# Mutating a minibinder against a betaproteobacterial antitoxin

The target is an antitoxin from Betaproteobacteria, possibly just one domain of it. Its binding site is a largely helical, leucine-rich surface with charged and polar residues alongside.

Target sequence: MKFSTDELMPFFEVRTGLSKHLDDVQAGEEIVITRHGKPVGALVSAEQLYRYRELERLITELTALLNATTTAVKPDNAQKSLLALTSEADTLLTKTRGSKP

The starting binder has 73 residues and meets this site mainly through its helices 2 and 3.

Starting sequence: MSRRERRRRLIEEVEYAAEEAEKILKEKKKEGGGRLRYMAKLLELIIEEVESDELAERLSKVFIRFLRIFVSL

Computed backbone of the complex, before any changes:
Amino acid sequence: MKFSTDELMPFFEVRTGLSKHLDDVQAGEEIVITRHGKPVGALVSAEQLYRYRELERLITELTALLNATTTAVKPDNAQKSLLALTSEADTLLTKTRGSKP
Amino acid sequence: MSRRERRRRLIEEVEYAAEEAEKILKEKKKEGGGRLRYMAKLLELIIEEVESDELAERLSKVFIRFLRIFVSL
């Protein structure tokens, strides 16, 4: 996930107006808190956090199913599609977590 | 229902879900609809070829749920 410059907010500004920022977050905004110009945390609604977690779970499950399917299909016909879809799923998972496999 | 008919229904469900997901992203002015449709096409080919009926069904169900959560972000 990339951070838009519009999402970045210095910690002092977050602290000063936290109630307002939480209202914005409930309305669908996401705020990336910076310290010394570096992203260190974020404000997201509890509902959005649950959606991020569910997305990760589903991508992980999809990847596991695709890996299990590798031994259950003919090599030529579906193997290219399996590899491509696994790559897409892994890209989305990496982008969501910011971590490597 | 025959195996072929079951697979066709799963493929139709995946395609429909991907079309809906793309529509939702477009309405929200978000990118990624083309990627989701590409992923759906790949999965449809896999569903057609996979030996296990259980795997075909689980793949389609998990992917459809993924689409629904993804577009809700």
């Amino acid at each position: 996930m990339k951070f838009s410059t519009d999402e970045l907010m210095p910690f002092f500004e977050v602290r000063t107006g936290l109630s307002k920022h939480l209202d914005d977050v409930q309305a669908g905004e996401e705020i990336v808190i910076t310290r010394h110009g570096k992203p260190v945390g974020a404000l997201v609604s509890a509902e959005q956090l649950y959606r991020y977690r569910e997305l990760e779970r589903l991508i992980t499950e999809l990847t596991a199913l695709l890996n299990a399917t590798t031994t259950a299909v003919k090599p030529d016909n579906a193997q290219k599609s399996l590899l491509a879809l696994t790559s897409e799923a892994d890209t989305l998972l990496t982008k969501t977590r910011g971590s490597k496999p | 229902m025959s195996r072929r008919e079951r697979r066709r229904r799963l493929i139709e469900e995946v395609e429909y879900a991907a079309e809906e997901a793309e529509k939702i992203l477009k309405e929200k002015k978000k990118e990624g609809g083309g990627r989701l449709r590409y992923m759906a096409k790949l999965l449809e080919l896999i569903i057609e070829e996979v030996e296990s009926d259980e795997l075909a069904e689980r793949l389609s169900k998990v992917f459809i749920r993924f689409l629904r959560i993804f577009v809700s972000l």

All structures and binding effects here are model predictions, not experimental results. Each candidate is compared with the parent sequence, meaning the best design so far, and mutations are always in the binder.

## Helix 2 and the start of helix 3

The first candidate combines Glu49Asp and Leu55Gln, and is predicted to impair binding. Asp49 keeps the contact Glu49 makes with target Ala78. Leu55, in helix 3, grazes target Leu65, Ala68, Thr69 and Ala72, while Gln55 reaches only Ala68 and Thr69. A polar amide may suit this mostly nonpolar patch poorly, though the two effects are not separated.

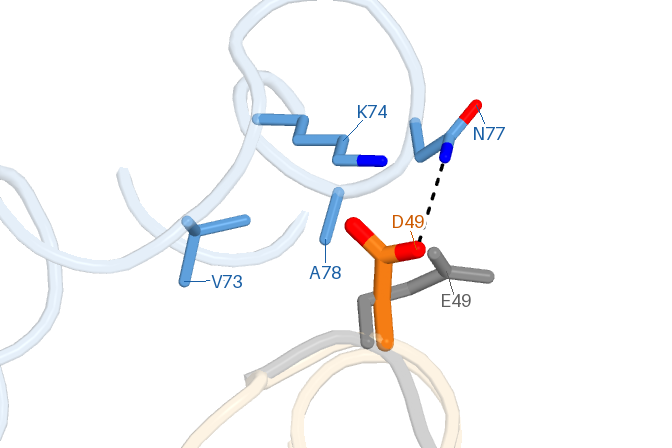
Glu49Asp near target Val73, Lys74, Asn77 and Ala78, with the old side chain gray, the new one orange and target residues blue. Throughout, dashed lines are the polar contacts of just the one model drawn; a bond that most other predictions lack is treated as absent in the text.

Leu42His, in helix 2, is predicted to improve binding. The leucine lies against target Ser81, Ala84 and Leu85. Histidine gives up Leu85 but keeps the other contacts and hydrogen-bonds to Ser81. Giving that hydroxyl a polar partner probably explains the gain, and His42 joins the parent sequence.

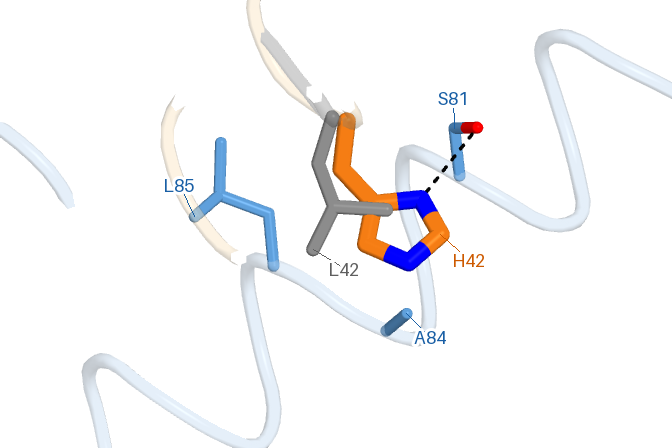
Leu42His with target Ser81, Ala84 and Leu85.

## Helix 3 and the binder's tail

With Leu55Met and Phe66His, predicted binding is sharply reduced. The complex cannot be modelled reliably, so the new contacts are unknown. In the parent sequence, Phe66 rests on target Leu55, Ile59 and Leu92. A polar imidazole could be costly among these hydrocarbon side chains, but Met55 may contribute too.

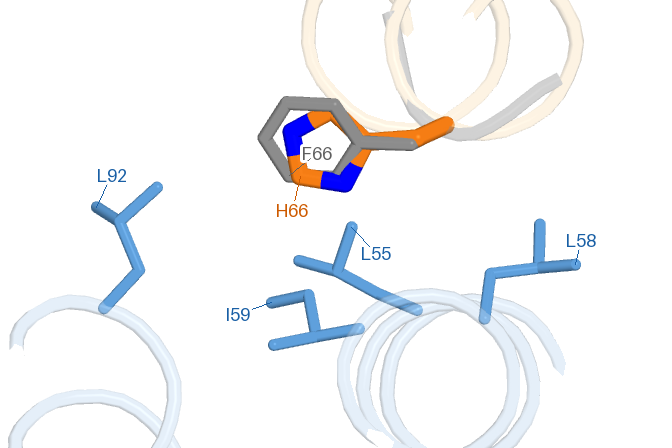
Phe66His with target Leu55, Leu58, Ile59 and Leu92.

Leu73Ala, at the binder's C-terminus, is predicted to be harmful. Leucine sits against target Arg51 and Tyr52, whereas alanine only brushes Gln48 and Arg51. Binder Phe66 picks up target Leu58, but that apparently does not make up for the lost bulk at the tail.

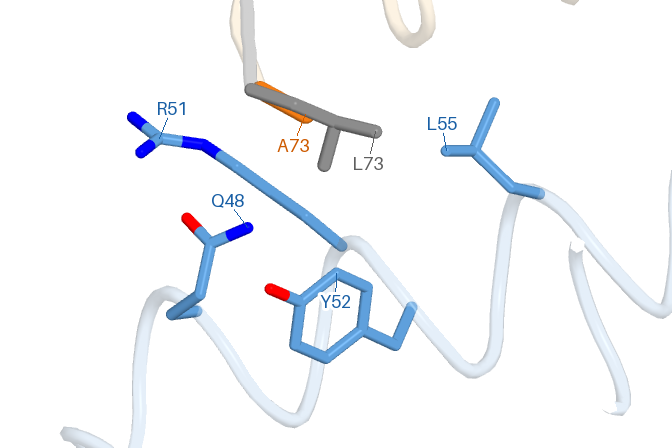
Leu73Ala with target Gln48, Arg51, Tyr52 and Leu55.

Pairing Phe63Met with Ile69Pro is predicted to impair binding severely, and no dependable pose emerges. Phe63 hardly reaches target Leu62, but Ile69 covers target Arg51, Glu54, Leu55 and Leu58. Proline lacks the backbone NH that a helix uses for hydrogen bonding, so distortion of helix 3 is plausible, although neither mutation is tried alone.

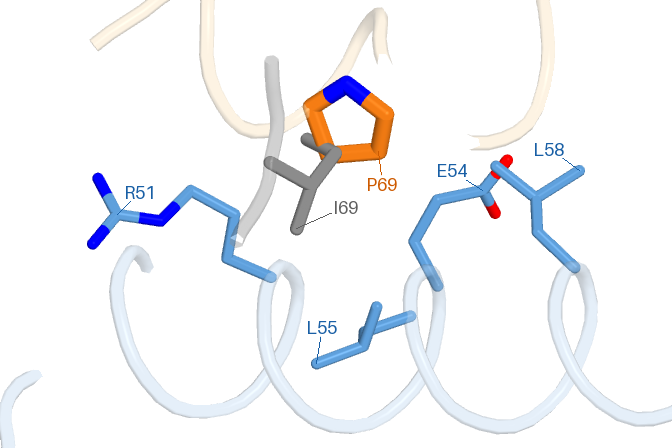
Ile69Pro with target Arg51, Glu54, Leu55 and Leu58.

Phe70Gln leaves predicted binding about unchanged. The ring leans on target Leu55, which glutamine scarcely contacts, and elsewhere binder Leu45 gains target Asn77 and Ala78. The aromatic group seems dispensable in this setting, but with no advantage to the mutation, Phe70 stays.

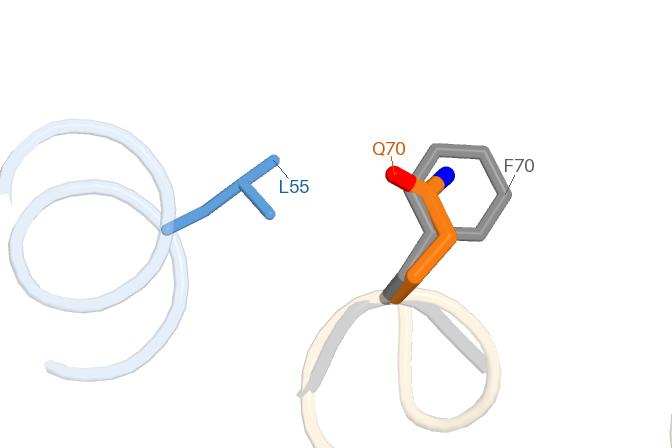
Phe70Gln beside target Leu55.

Leu55Met returns alongside Ile69Lys, and predicted binding is reduced. Met55 makes light contacts much as leucine does, minus target Ala72. Lys69 keeps target Glu54, Leu55 and Leu58 but loses Arg51, whose positive charge may repel it. Binder Leu73 gains target Leu55, while the backbone hydrogen bond between binder Glu51 and target Ala72 disappears. Either mutation could be responsible.

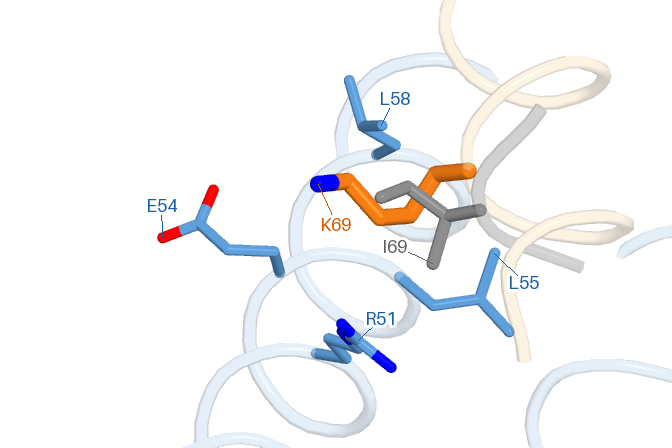
Ile69Lys with target Arg51, Glu54, Leu55 and Leu58.

Leu59Lys is predicted to be very harmful, leaving the binder without a trustworthy placement. The original leucine nestles against target Leu65 and Leu66. Burying a charged amine there would mean stripping away its water with little in return, a likely reason for so large an effect.

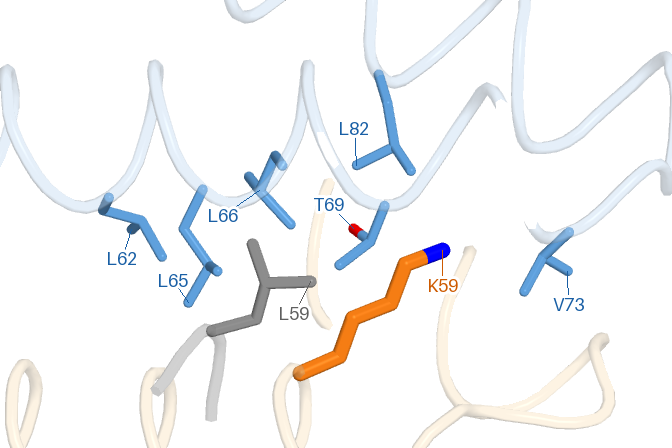
Leu59Lys with target Leu62, Leu65, Leu66, Thr69, Val73 and Leu82.

## Around the connecting loop and the middle of helix 3

Glu49Ala, at the end of helix 2, is predicted to be harmless. Glutamate lies on target Pro75 and Ala78, while alanine just skims Val73 and Ala78. Binder Leu55 settles onto target Thr69, and binder Val50 loses target Val73. With no salt bridge to give up, the glutamate seems to contribute little. The parent sequence is kept.

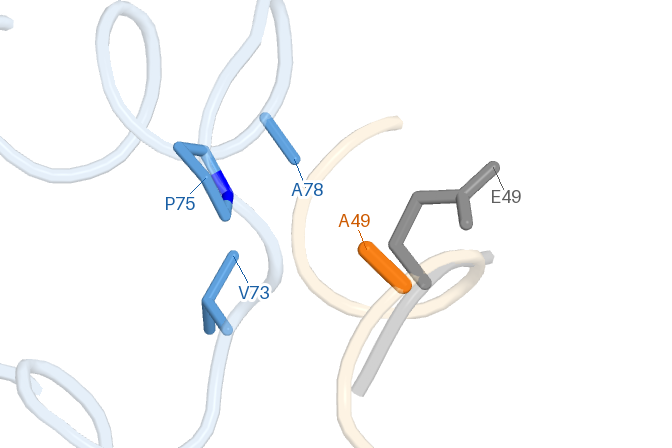
Glu49Ala with target Val73, Pro75 and Ala78.

For Val62Ala, predicted binding is greatly reduced. Valine fits against target Glu61, Leu62 and Leu65 in the middle of helix 3, and alanine retains only faint contact with those leucines. Removing the branched side chain probably leaves a gap in the center of the interface.

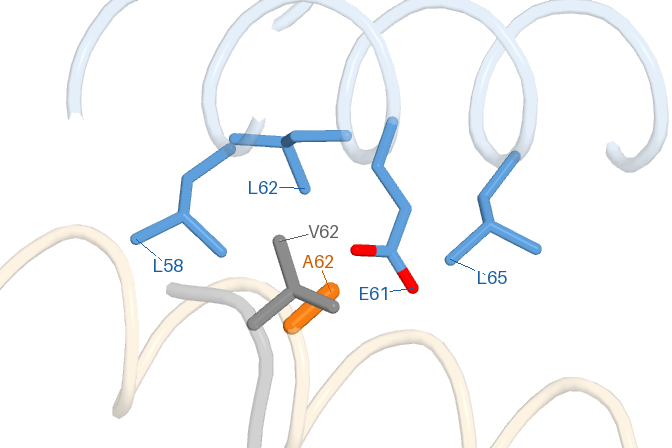
Val62Ala with target Leu58, Glu61, Leu62 and Leu65.

Val62Thr together with Phe66Leu is predicted to be helpful. Threonine, similar in shape to valine, preserves its contacts and adds a hydrogen bond to target Glu61. Leu66 stays on target Leu55 and Ile59, trading Leu92 for Leu58. Nearby, binder Phe70 gains target Leu92 as binder Met39 loses it, and binder Leu55 closes on target Ala68. Both substitutions make chemical sense, but the credit belongs to the pair, which enters the parent sequence.

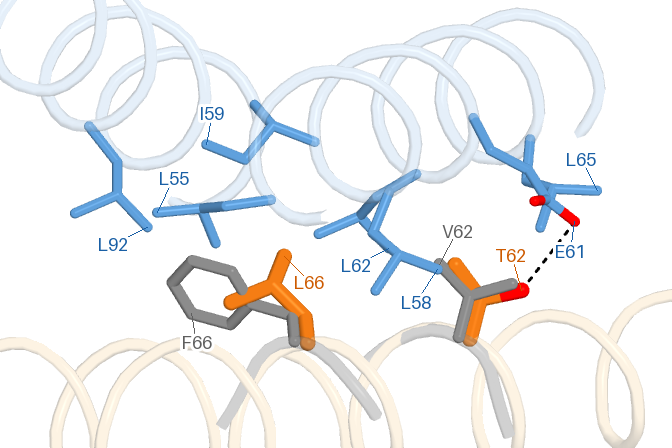
Val62Thr and Phe66Leu with target Leu55, Leu58, Ile59, Glu61, Leu62, Leu65 and Leu92.

The candidate carrying Ile46Thr and Val50Asp is predicted to impair binding drastically, and its pose is too uncertain to interpret. In the parent sequence, Ile46 in helix 2 meets target Ser81, Leu82 and Leu85, and Val50 in the loop meets target Thr69, Ala72 and Val73. Both mutations put polar groups on largely nonpolar surfaces, so either or both may be at fault.

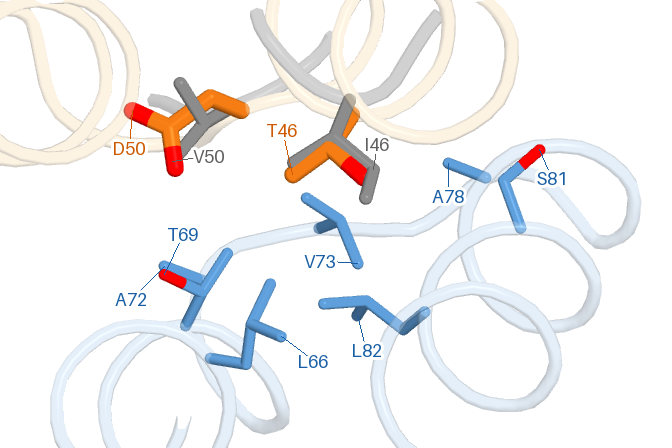
Ile46Thr and Val50Asp laid onto the parent sequence's pose, with target Leu66, Thr69, Ala72, Val73, Ala78, Ser81 and Leu82.

Glu49Ala is tried again on the updated parent sequence, and predicted binding is essentially unchanged. Contact with target Pro75 and Ala78 shrinks to a light touch on Ala78. Binder Glu51 loses its backbone hydrogen bond to target Ala72, and binder Leu55 leaves target Ala68, so these contacts do not appear essential. Glu49 remains.

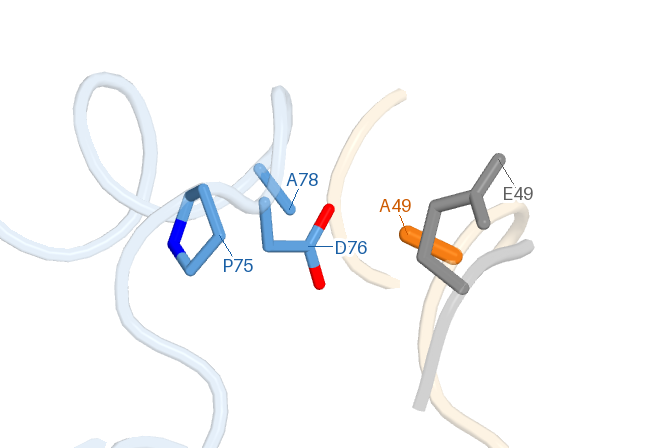
Glu49Ala with target Pro75, Asp76 and Ala78.

## The flanks of the interface and the leucine stripe

Arg35Asn, in helix 2, is predicted to be neutral. Arginine forms a salt bridge with target Glu88 but also sits near the like charge of target Lys95, whereas asparagine makes no lasting contact. The attraction and repulsion may roughly cancel. The parent sequence retains Arg35.

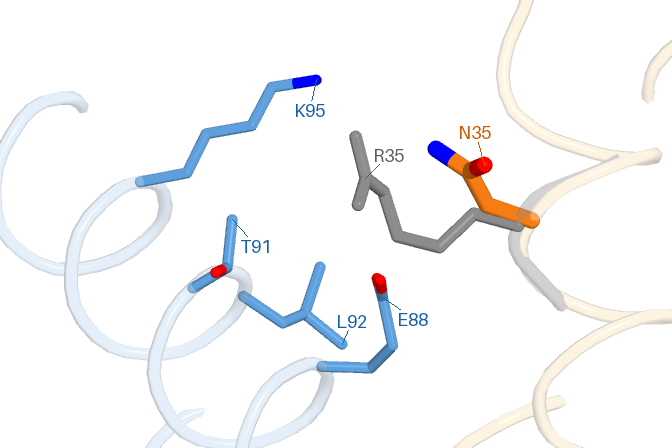
Arg35Asn with target Glu88, Thr91, Leu92 and Lys95.

Leu59Phe is predicted to impair binding strongly. The ring extends leucine's contacts with target Leu65 and Leu66 to include Leu62 and Thr69. However, binder Thr62 loses target Leu65, binder Leu55 loses target Ala68, and the backbone bond from binder Glu51 to target Ala72 goes. The bulkier group may wedge the helices apart. Taken with the lysine result, this suggests position 59 is selective for both size and hydrophobicity.

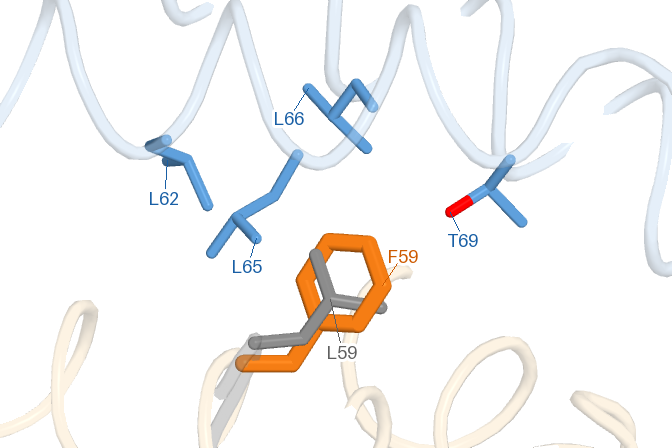
Leu59Phe with target Leu62, Leu65, Leu66 and Thr69.

Predicted binding is reduced when Arg35Leu is combined with Leu55Val. Leu35 exchanges the salt bridge for packing against target Glu88, Thr91 and Leu92, and binder Leu36 also gains Leu92. Val55 contacts target Thr69 in place of Ala68. Meanwhile, binder Glu49 loses target Pro75, binder Thr62 loses target Leu65, and binder Glu51 loses its backbone bond. Since Arg35Asn is tolerated, the missing salt bridge is an unlikely explanation by itself. Val55 is a suspect, though it is not isolated.

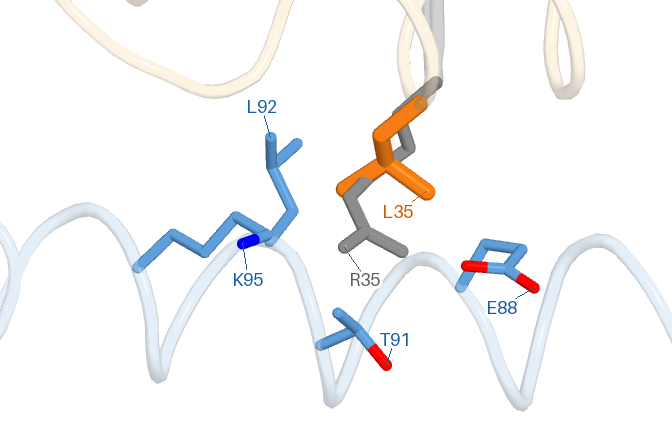
Arg35Leu with target Glu88, Thr91, Leu92 and Lys95.

Leu45Ile with Ile69Val is predicted to improve binding. In helix 2, Leu45 only grazes target Ser81, while Ile45 sits against Asn77, Ala78 and Ser81. In helix 3, the smaller Val69 keeps target Glu54, Leu55 and Leu58 and adds Arg51. Binder Met39 also regains target Leu92. These modest changes of shape may let both helices seat better, though their shares are unknown. Both pass into the parent sequence.

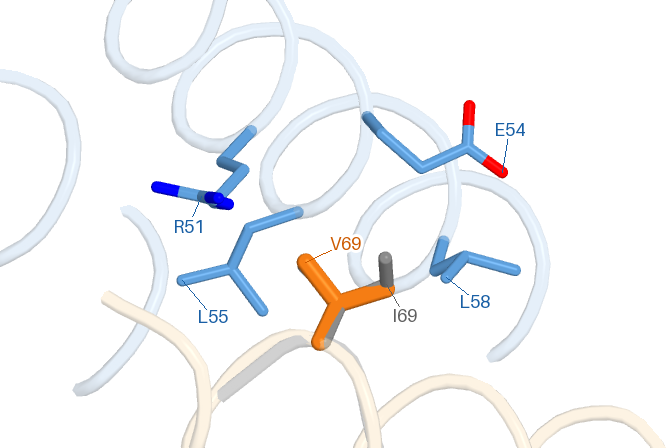
Ile69Val with target Arg51, Glu54, Leu55 and Leu58.

The combination of Leu66Ala and Ser72Asn is predicted to be harmful. Leu66 spans target Leu55, Leu58 and Ile59, of which alanine keeps only Leu58. Near the tail, Ser72 lightly touches target Gln48 and Arg51, and Asn72 makes a hydrogen bond to Arg51 involving the backbone. The lost hydrophobic packing plausibly outweighs that bond, but only the combined effect is known.

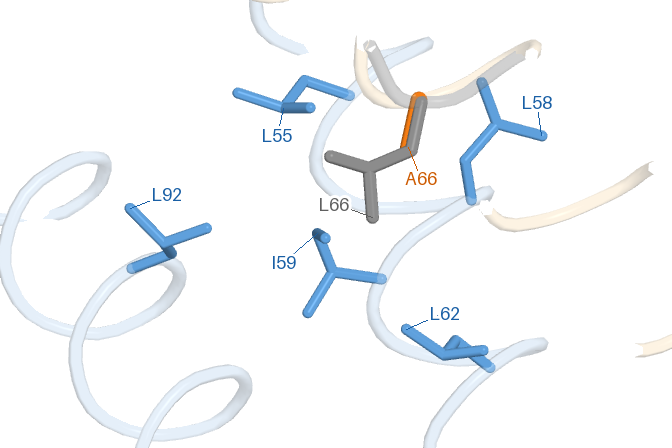
Leu66Ala with target Leu55, Leu58, Ile59, Leu62 and Leu92.

## The interface as a whole

The best design carries Leu42His, Leu45Ile, Val62Thr, Phe66Leu and Ile69Val. Its predicted binding is greatly improved over the start, and its interface is modelled with confidence.

Final sequence: MSRRERRRRLIEEVEYAAEEAEKILKEKKKEGGGRLRYMAKHLEIIIEEVESDELAERLSKTFIRLLRVFVSL

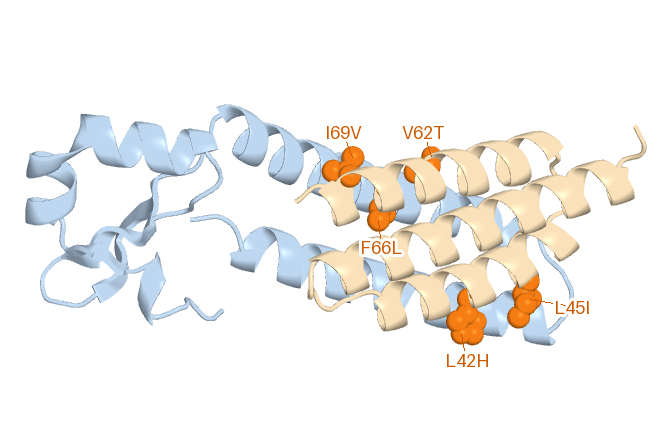
The final complex, with the target pale blue, the binder pale orange and side chains that differ from the start shown as orange spheres.

The predictions favor closely fitting, medium-sized side chains along the target's leucine stripe. Binder position 59 prefers leucine against target Leu65 and Leu66, and position 62 needs more bulk than alanine. Leucine at 66 and valine at 69 suit the patch around target Leu55 and Leu58, while leucine at 73 covers target Arg51 and Tyr52. Binder Ile45, Ile46, Val50 and Leu55 are also worth keeping, although their evidence comes only from paired mutations.

Polar groups are favored where they have a partner and preserve packing: binder His42 with target Ser81 and, as part of a pair, binder Thr62 with target Glu61. Binder positions 35, 49 and 70 look more forgiving, accepting asparagine, alanine and glutamine respectively.

The clearest things to avoid in the binder are lysine or phenylalanine at 59 and alanine at 62 or 73. Less directly, the predictions discourage histidine or alanine at 66, proline or lysine at 69, and polar replacements at 46 and 50. Throughout, they favor side chains that fill the available space without disturbing their neighbors' contacts.